Scientist: A tyrosine sits on a helix at the binding site of our target, a HAD-IA family hydrolase from Bacillaceae.

The target sequence is: MFLNILWDLDGTIINSLPSIASGLQKASGKDLDKEKLLSLLKINSYVVFKHFGLDDSIRVHFKEIERNIHPSEKKPFPDIEQILRESNINVIVTHKDKKSAEELLRYWRLDHYFTEILCLEDDNFPRKPEPDSYKYLHNKYHIDLVVGDRELDFIPARTLGIPTCAFQNSAIKADFHINAYKEFDIVKQSLKKES

The starting 92-residue minibinder is: MNLKLEADFLGYTVTADLTVAPEIRFSEEDIKDIAQTFAFLAEDYVEKVEDGELSEESALAEMEAQFRAYVNLVIEENGLDPSGEPTLTVTV

The predicted pose of the binder on its target:
């Protein structure tokens, strides 16, 4: 049985956090600990500014830099396209605006793998962790697995009893944890045994 | 270990009860950082509710999730396995 997968976009399909971290380094003019910066960005940007003692002028400057990061600087993770090709149905739920999400996916020629893309604000759904978008997609497509990189991605999945796979994040609870998409067969094998 | 943390949230006191495995021992600096981060998250989510981005219920749920992720990050930085779930309850 091929899987119906609900994906988060940034940090899961697209390796966007390094370019965001580099933009913050540039905006601050400081040599910030990049590993710590990436870890905190997976939690909350406000926590980043408080942790590094960055003031509101840097926050404003960073928002401008972030807005102007070109899609070429936000590469897909290795091997993601093979997983998408092998899946039955792929859908996305993202906090990213629709224009940016569509531009990014078209730039990397990944848009055709996705049956439906929900950009929550633009599509008039409540934000994660509200389950509304997940309920909508699950009722429509019968989702077998949620893949994401943040706790917020998994709260709605747990509410619906859908298995979860955390990508490159050992600090969150999920049914599966992988660090590279070449590891994905282990997840598929485990889900087949449960069916 | 057990920590009780408080923050102001839309005119209410929100409380986080944090329980972690007995072998996890946060330093005084870690405890201060954890408490300060809870307060920072509450401040951020108050702004989001006041700006109409989130309901109170969603803001509390999202705040709890992000605070749990932060606590797990601190556990990992202490060289311990964060995959063991710390018990966290956030109440109004």
């Amino acid at each position: 049985m091929f899987l119906n997968i609900l994906w988060d976009l940034d940090g899961t399909i697209i390796n966007s956090l390094p370019s965001i971290a580099s933009g913050l380094q540039k905006a601050s003019g400081k040599d910030l600990d990049k590993e710590k910066l990436l870890s905190l960005l997976k939690i909350n940007s406000y926590v980043v500014f408080k942790h590094f003692g960055l003031d509101d002028s840097i926050r404003v400057h960073f928002k401008e830099i972030e807005r102007n990061i070109h899609p070429s600087e936000k590469k897909p993770f290795p091997d993601i396209e093979q997983i998408l090709r092998e899946s039955n149905i792929n859908v996305i739920v993202t906090h990213k605006d629709k224009k940016s999400a569509e531009e990014l996916l078209r730039y990397w020629r990944l848009d055709h793998y996705f049956t439906e893309i929900l950009c929550l604000e633009d599509d008039n759904f409540p934000r994660k962790p509200e389950p509304d978008s997940y309920k909508y997609l699950h009722n429509k497509y019968h989702i077998d697995l949620v893949v994401g990189d943040r706790e917020l991605d998994f709260i709605p999945a747990r509410t619906l009893g859908i298995p979860t796979c955390a990508f490159q994040n050992s600090a969150i609870k999920a049914d599966f944890h992988i660090n590279a998409y070449k590891e994905f067969d282990i997840v598929k094998q485990s889900l087949k045994k449960e069916s | 270990m057990n920590l009780k943390l408080e923050a102001d949230f839309l005119g209410y006191t929100v409380t986080a009860d944090l329980t972690v495995a007995p072998e996890i021992r946060f330093s005084e600096e870690d405890i201060k950082d954890i408490a300060q981060t809870f307060a920072f998250l509450a401040e951020d989510y108050v702004e989001k509710v006041e700006d109409g981005e989130l309901s109170e219920e969603s803001a509390l749920a999202e705040m709890e999730a992000q605070f749990r992720a932060y606590v797990n990050l601190v556990i990992e930085e202490n060289g311990l396995d964060p995959s063991g779930e710390p018990t966290l309850t956030v109440t109004v």

How do they meet?

Colleague: That tyrosine is target Y46, which faces binder helix 1 along with V47 and K50. Binder helix 2 crosses target L40 and I43 and reaches the neighbouring loops. All structures and binding changes here are computed predictions, not observations.

Scientist: As a first step, can the binder variant L41T+Y70A out-bind the start?

Colleague: No, it is predicted to fall far short. Binder L41 on helix 1 rests against target N44 and V47, and Y70 on helix 2 covers target L40, I43 and V47. Shrinking both probably uncovers this largely hydrophobic patch, though the variant cannot be placed reliably.

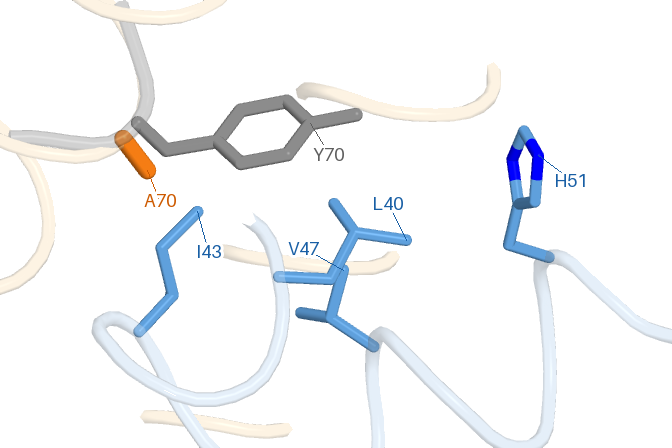
Y70A is shown near target L40, I43, V47 and H51, with the old side chain gray, the new one orange and target residues blue. The close-ups each come from a single predicted structure, whose polar contacts are dashed; the description keeps to bonds found in a majority of the models.

Scientist: Does L41H+L73P loosen the binder's hold?

Colleague: Yes, the predicted hold is greatly reduced, again with no trustworthy arrangement. Histidine puts a polar ring where leucine meets target V47. Proline replaces a leucine touching target S39 and I43, and may disrupt helix 2. Either edit could be responsible.

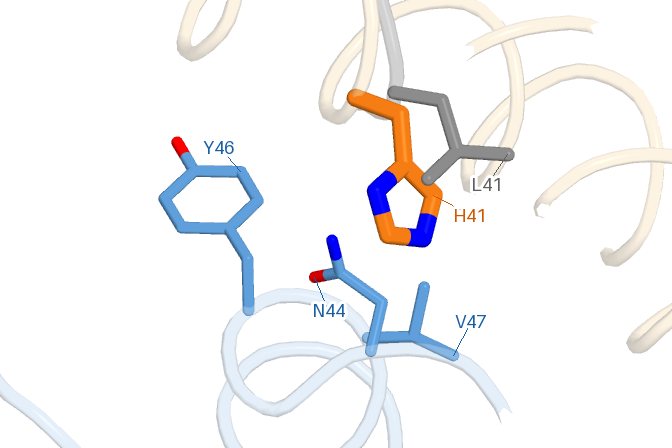
L41H is overlaid on the earlier pose beside target N44, Y46 and V47.

Scientist: Does F40L+Q66R give the target a stronger partner?

Colleague: No, an equivalent one in the model. Leucine at binder position 40 still meets target Y46 and K50. At 66, arginine trades a hydrogen bond to target N44 for one to the K42 backbone, but approaches the target's positive R150. The binder shifts, and gains and losses may cancel.

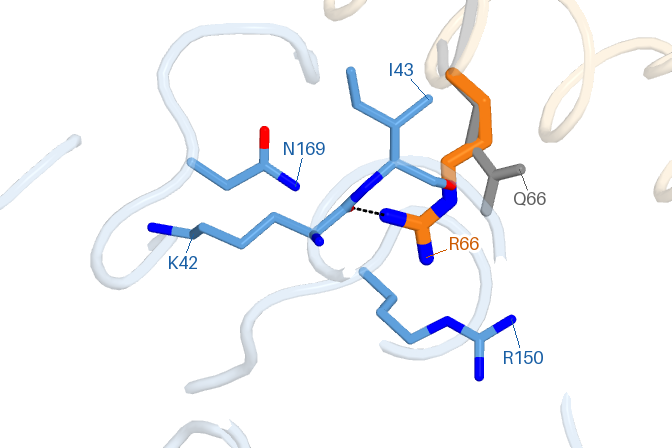
Q66R appears with target K42, I43, R150 and N169, the old binder overlaid on the new pose.

Scientist: If we make L41M+N72Q, do we lose affinity?

Colleague: No, predicted affinity is kept. Methionine retains target V47 but leaves N44. Glutamine, on helix 2, still touches target A171 without asparagine's hydrogen bond to its backbone, so that bond seems dispensable here.

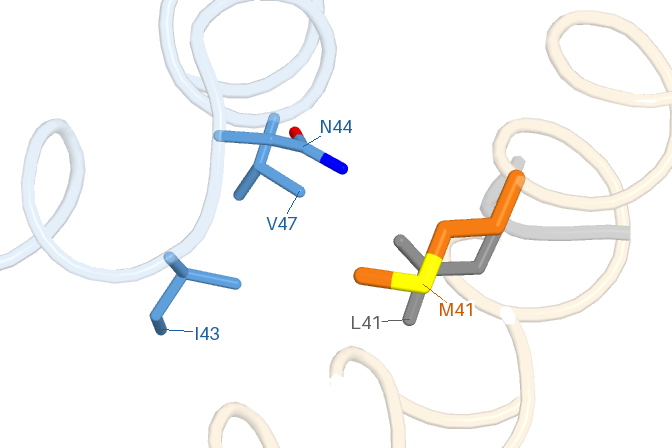
L41M is shown with target I43, N44 and V47.

Scientist: Can D44M+P82W out-bind the start?

Colleague: No, the prediction is a tie, so the start remains the incumbent. Methionine on helix 1 stays against target Y46 but gives up the hydrogen bond to N44, and the loop tryptophan loses proline's contact with target A171. A new salt bridge from binder D33 to target K50 may compensate.

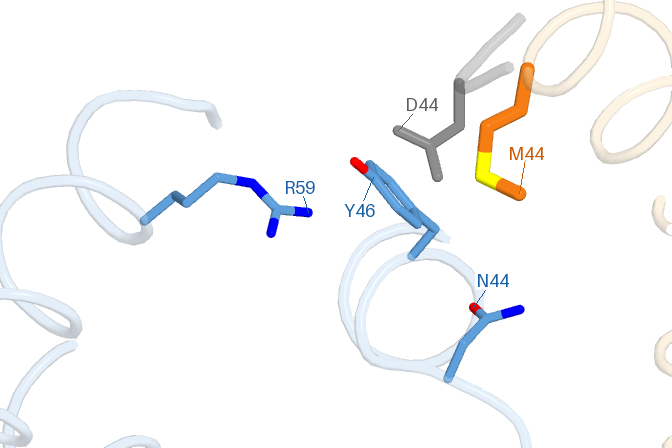
D44M is shown with target N44, Y46 and R59.

Scientist: Does S83T weaken the hold?

Colleague: No, the modelled hold becomes firmer, making this the incumbent. The loop serine has no lasting target contact, and threonine only grazes target S170 and H177. The gain belongs to this edit, but the contacts hardly explain it.

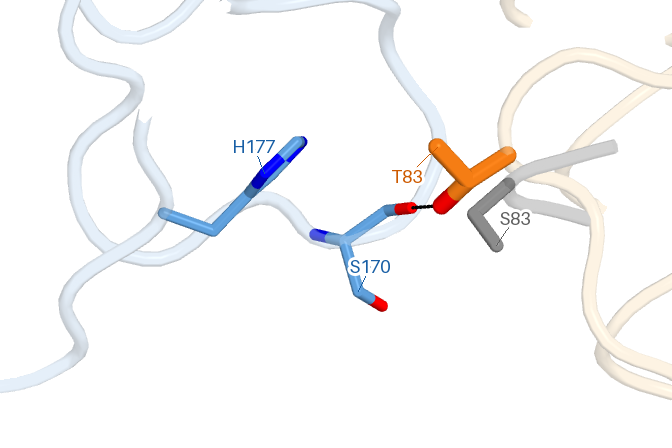
S83T is shown with target S170 and H177.

Scientist: Does adding P86M make a stronger partner?

Colleague: No, a comparable one by prediction, so it is not kept. Neither side chain at this binder loop position steadily engages the target.

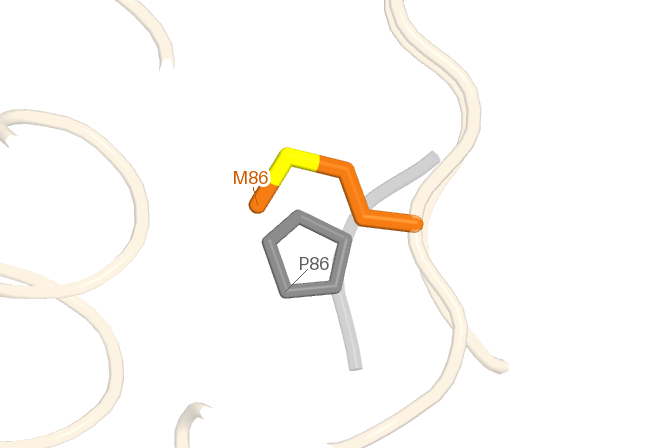
P86M is shown with no target residue close enough to draw.

Scientist: Would Q66F+Y70V cost affinity?

Colleague: Yes, computed affinity falls sharply. Phenylalanine meets target I43 and L152 but cannot make glutamine's hydrogen bonds to N44 and the I43 backbone. Valine keeps target I43 but no longer reaches L40. Binder L73 also loses target I43, suggesting that helix 2 fits less snugly.

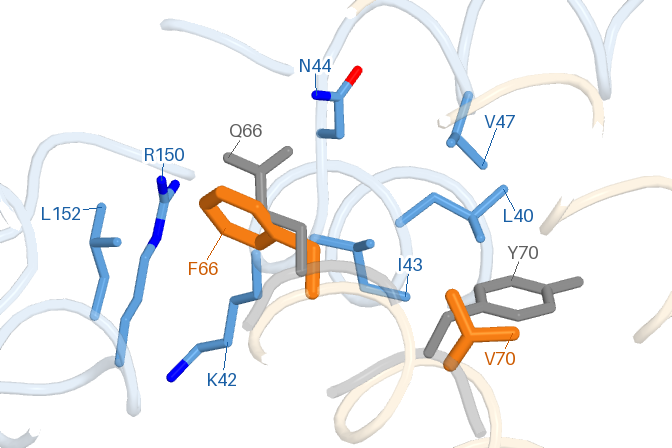
Q66F+Y70V is shown with target L40, K42, I43, N44, V47, R150 and L152.

Scientist: Can Q66V alone beat the incumbent?

Colleague: No, it ties in the model. Valine loses the same hydrogen bonds yet stays against target I43 and N44, while binder Y45 picks up a bond to N44. The previous step's loss therefore probably involves phenylalanine's bulk, the smaller residue at 70, or both.

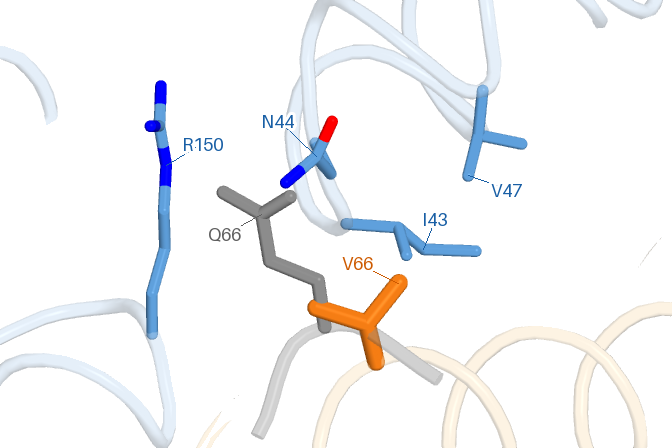
Q66V is shown with target I43, N44, V47 and R150.

Scientist: Does F40W+E57D reduce the hold?

Colleague: No, it is predicted to tighten, and both edits join the incumbent. The broader tryptophan ring keeps target Y46 and K50 and adds V47 and H51. On helix 2, the shorter aspartate withdraws a negative charge from near target E130. Better packing and less repulsion could each contribute.

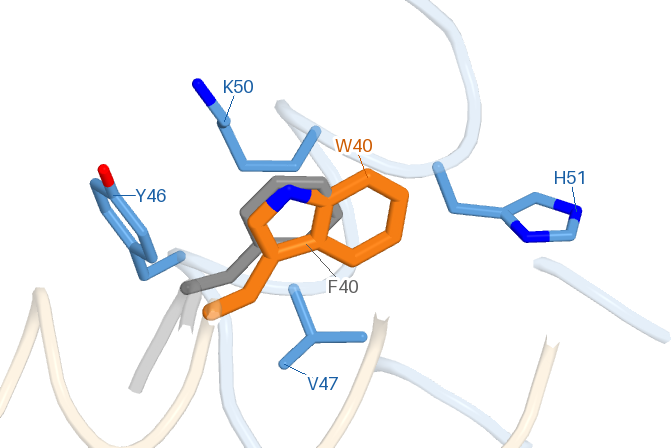
F40W is shown with target Y46, V47, K50 and H51.

Scientist: Does W40F+N72Q offer the target a stronger partner?

Colleague: No, a much weaker one is predicted. Phenylalanine gives up target V47 and H51, and glutamine drops the backbone hydrogen bond to target A171. Since N72Q is tolerated alongside L41M, the smaller ring is the likelier cause, though this step does not isolate it.

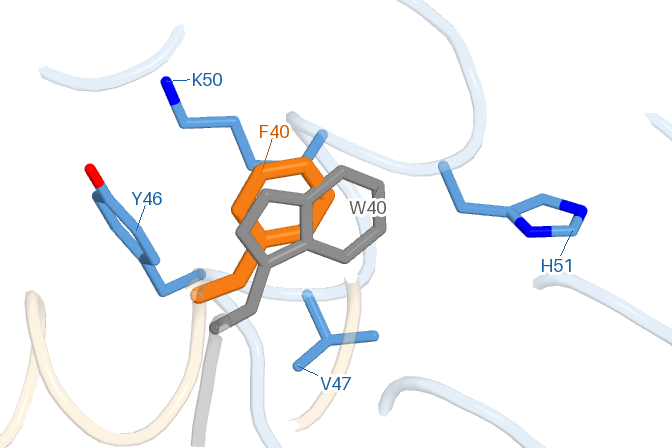
W40F is shown with target Y46, V47, K50 and H51.

Scientist: If we make L41S+Y70R, do we lose affinity?

Colleague: Yes, expected affinity drops steeply. Serine only brushes target N44 and V47, where leucine nestles. Arginine still lies against target L40 and I43 but brings positive charge near K36. Lost hydrophobic cover and repulsion are both plausible causes.

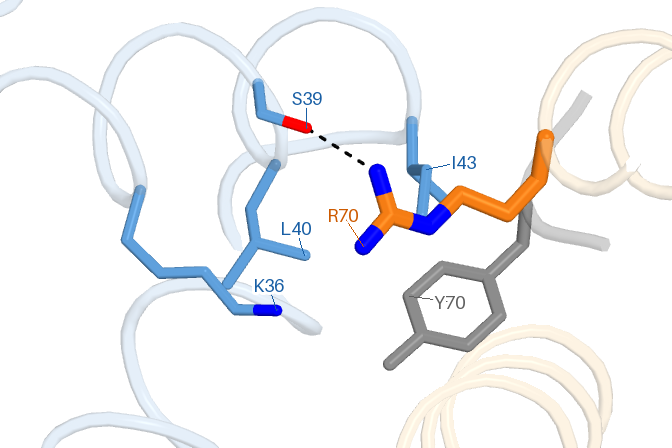
Y70R is shown with target K36, S39, L40 and I43.

Scientist: Can A69R+E76L out-bind the incumbent?

Colleague: Yes, it is predicted to, and both helix 2 edits carry forward. Alanine touches only target I43, whereas arginine also reaches K42, N169 and A171 and hydrogen-bonds to the K42 and Q168 backbones. Leucine loses glutamate's faint contact with target S170 and A171. The binder shifts, and its E62 gains a salt bridge with target R150. These additions may outweigh having binder R69 near that same positive charge.

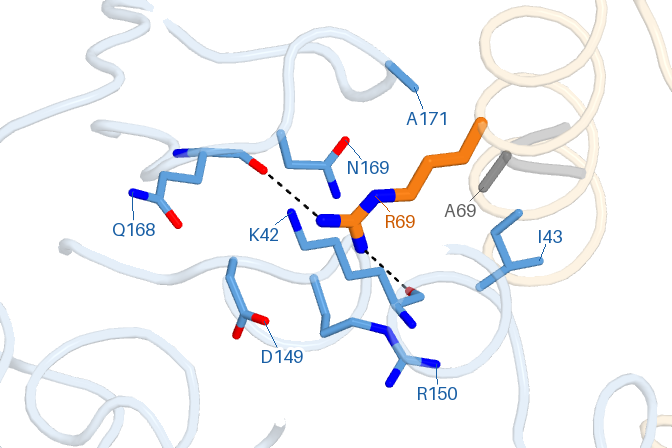
A69R is shown with target K42, I43, D149, R150, Q168, N169 and A171.

Scientist: Does L54I+E62R loosen the hold?

Colleague: Yes, severely in the model. Binder loop residue 54 moves from target L152 to P129. Reversing the charge at 62 removes the salt bridge to target R150 and the hydrogen bonds to the E151 and L152 backbones. A new bond to the target's K128 backbone seems too little compensation.

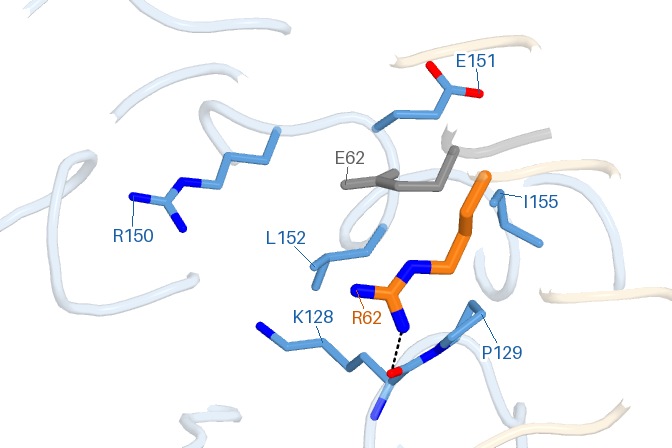
E62R is shown with target K128, P129, R150, E151, L152 and I155.

Scientist: Does W40F+Y45F make a stronger partner?

Colleague: No, a weaker one by prediction. Binder position 40 again loses target V47 and H51, while position 45, also on helix 1, skims target N44 with either ring. That again points to the tryptophan, without excluding a role for the tyrosine hydroxyl.

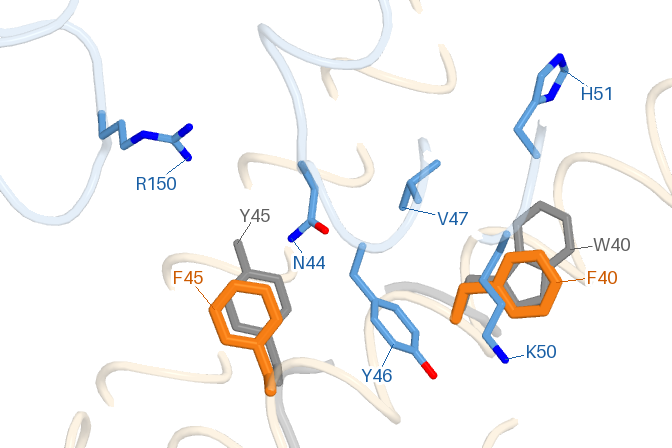
W40F+Y45F is shown with target N44, Y46, V47, K50, H51 and R150.

Scientist: Do we lose affinity with D44M+A65H?

Colleague: Yes, predicted affinity falls a long way, and no dependable complex emerges. In the incumbent, binder D44 hydrogen-bonds to target N44, and A65 on helix 2 sits against target E151. D44M is part of an earlier tie, so crowding by histidine is a reasonable but unproven explanation.

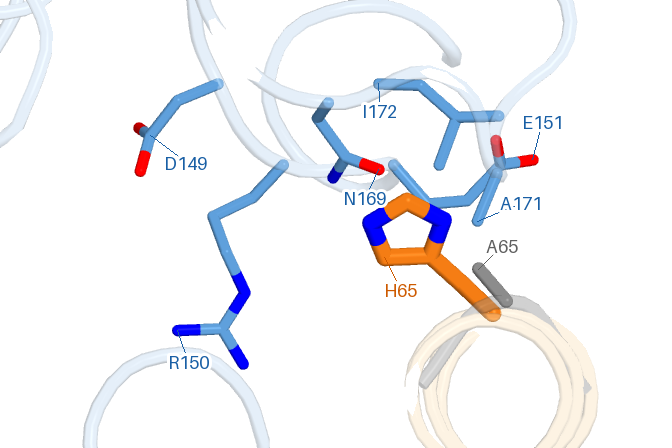
A65H is overlaid on the earlier pose beside target D149, R150, E151, N169, A171 and I172.

Scientist: Which design ranks highest overall?

Colleague: The one carrying F40W+E57D+A69R+E76L+S83T, which is predicted to bind far better than the start, with a confidently modelled interface.

Its sequence is: MNLKLEADFLGYTVTADLTVAPEIRFSEEDIKDIAQTFAWLAEDYVEKVEDGELSEDSALAEMEAQFRRYVNLVILENGLDPTGEPTLTVTV

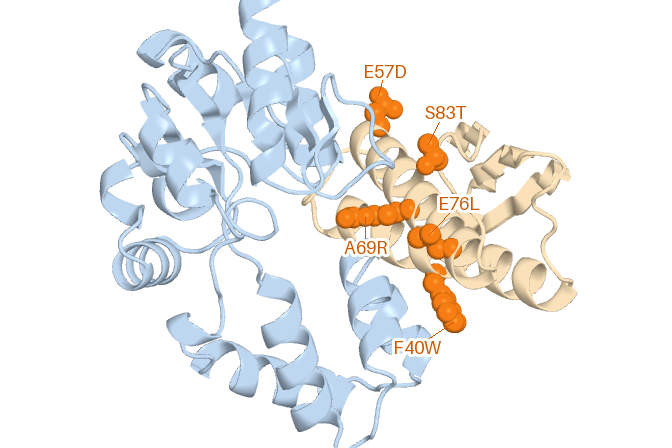
The final complex shows the target in pale blue, the binder in pale orange and side chains that differ from the start as orange spheres.

Scientist: What does this target want from a binder?

Colleague: The predictions favor broad hydrophobic cover of its helical face. That means a large aromatic, binder W40, over target Y46, V47, K50 and H51, and a leucine-like side chain at binder 41 against target V47. Binder Y70 and L73 flank target I43.

Around that patch, they favor an acid at binder 62 facing target R150, and a long hydrogen-bond donor, binder R69, reaching the target's backbone. Binder 65 probably needs to stay small, 66 accepts valine as well as glutamine in the design tested, and threonine is preferred to serine at 83 for unclear reasons.

They disfavor variants with small or polar residues at binder 41, small or positive ones at 70, proline within helix 2, or reversed charge at 62. Most of these preferences come from paired edits, so each position's share remains an inference.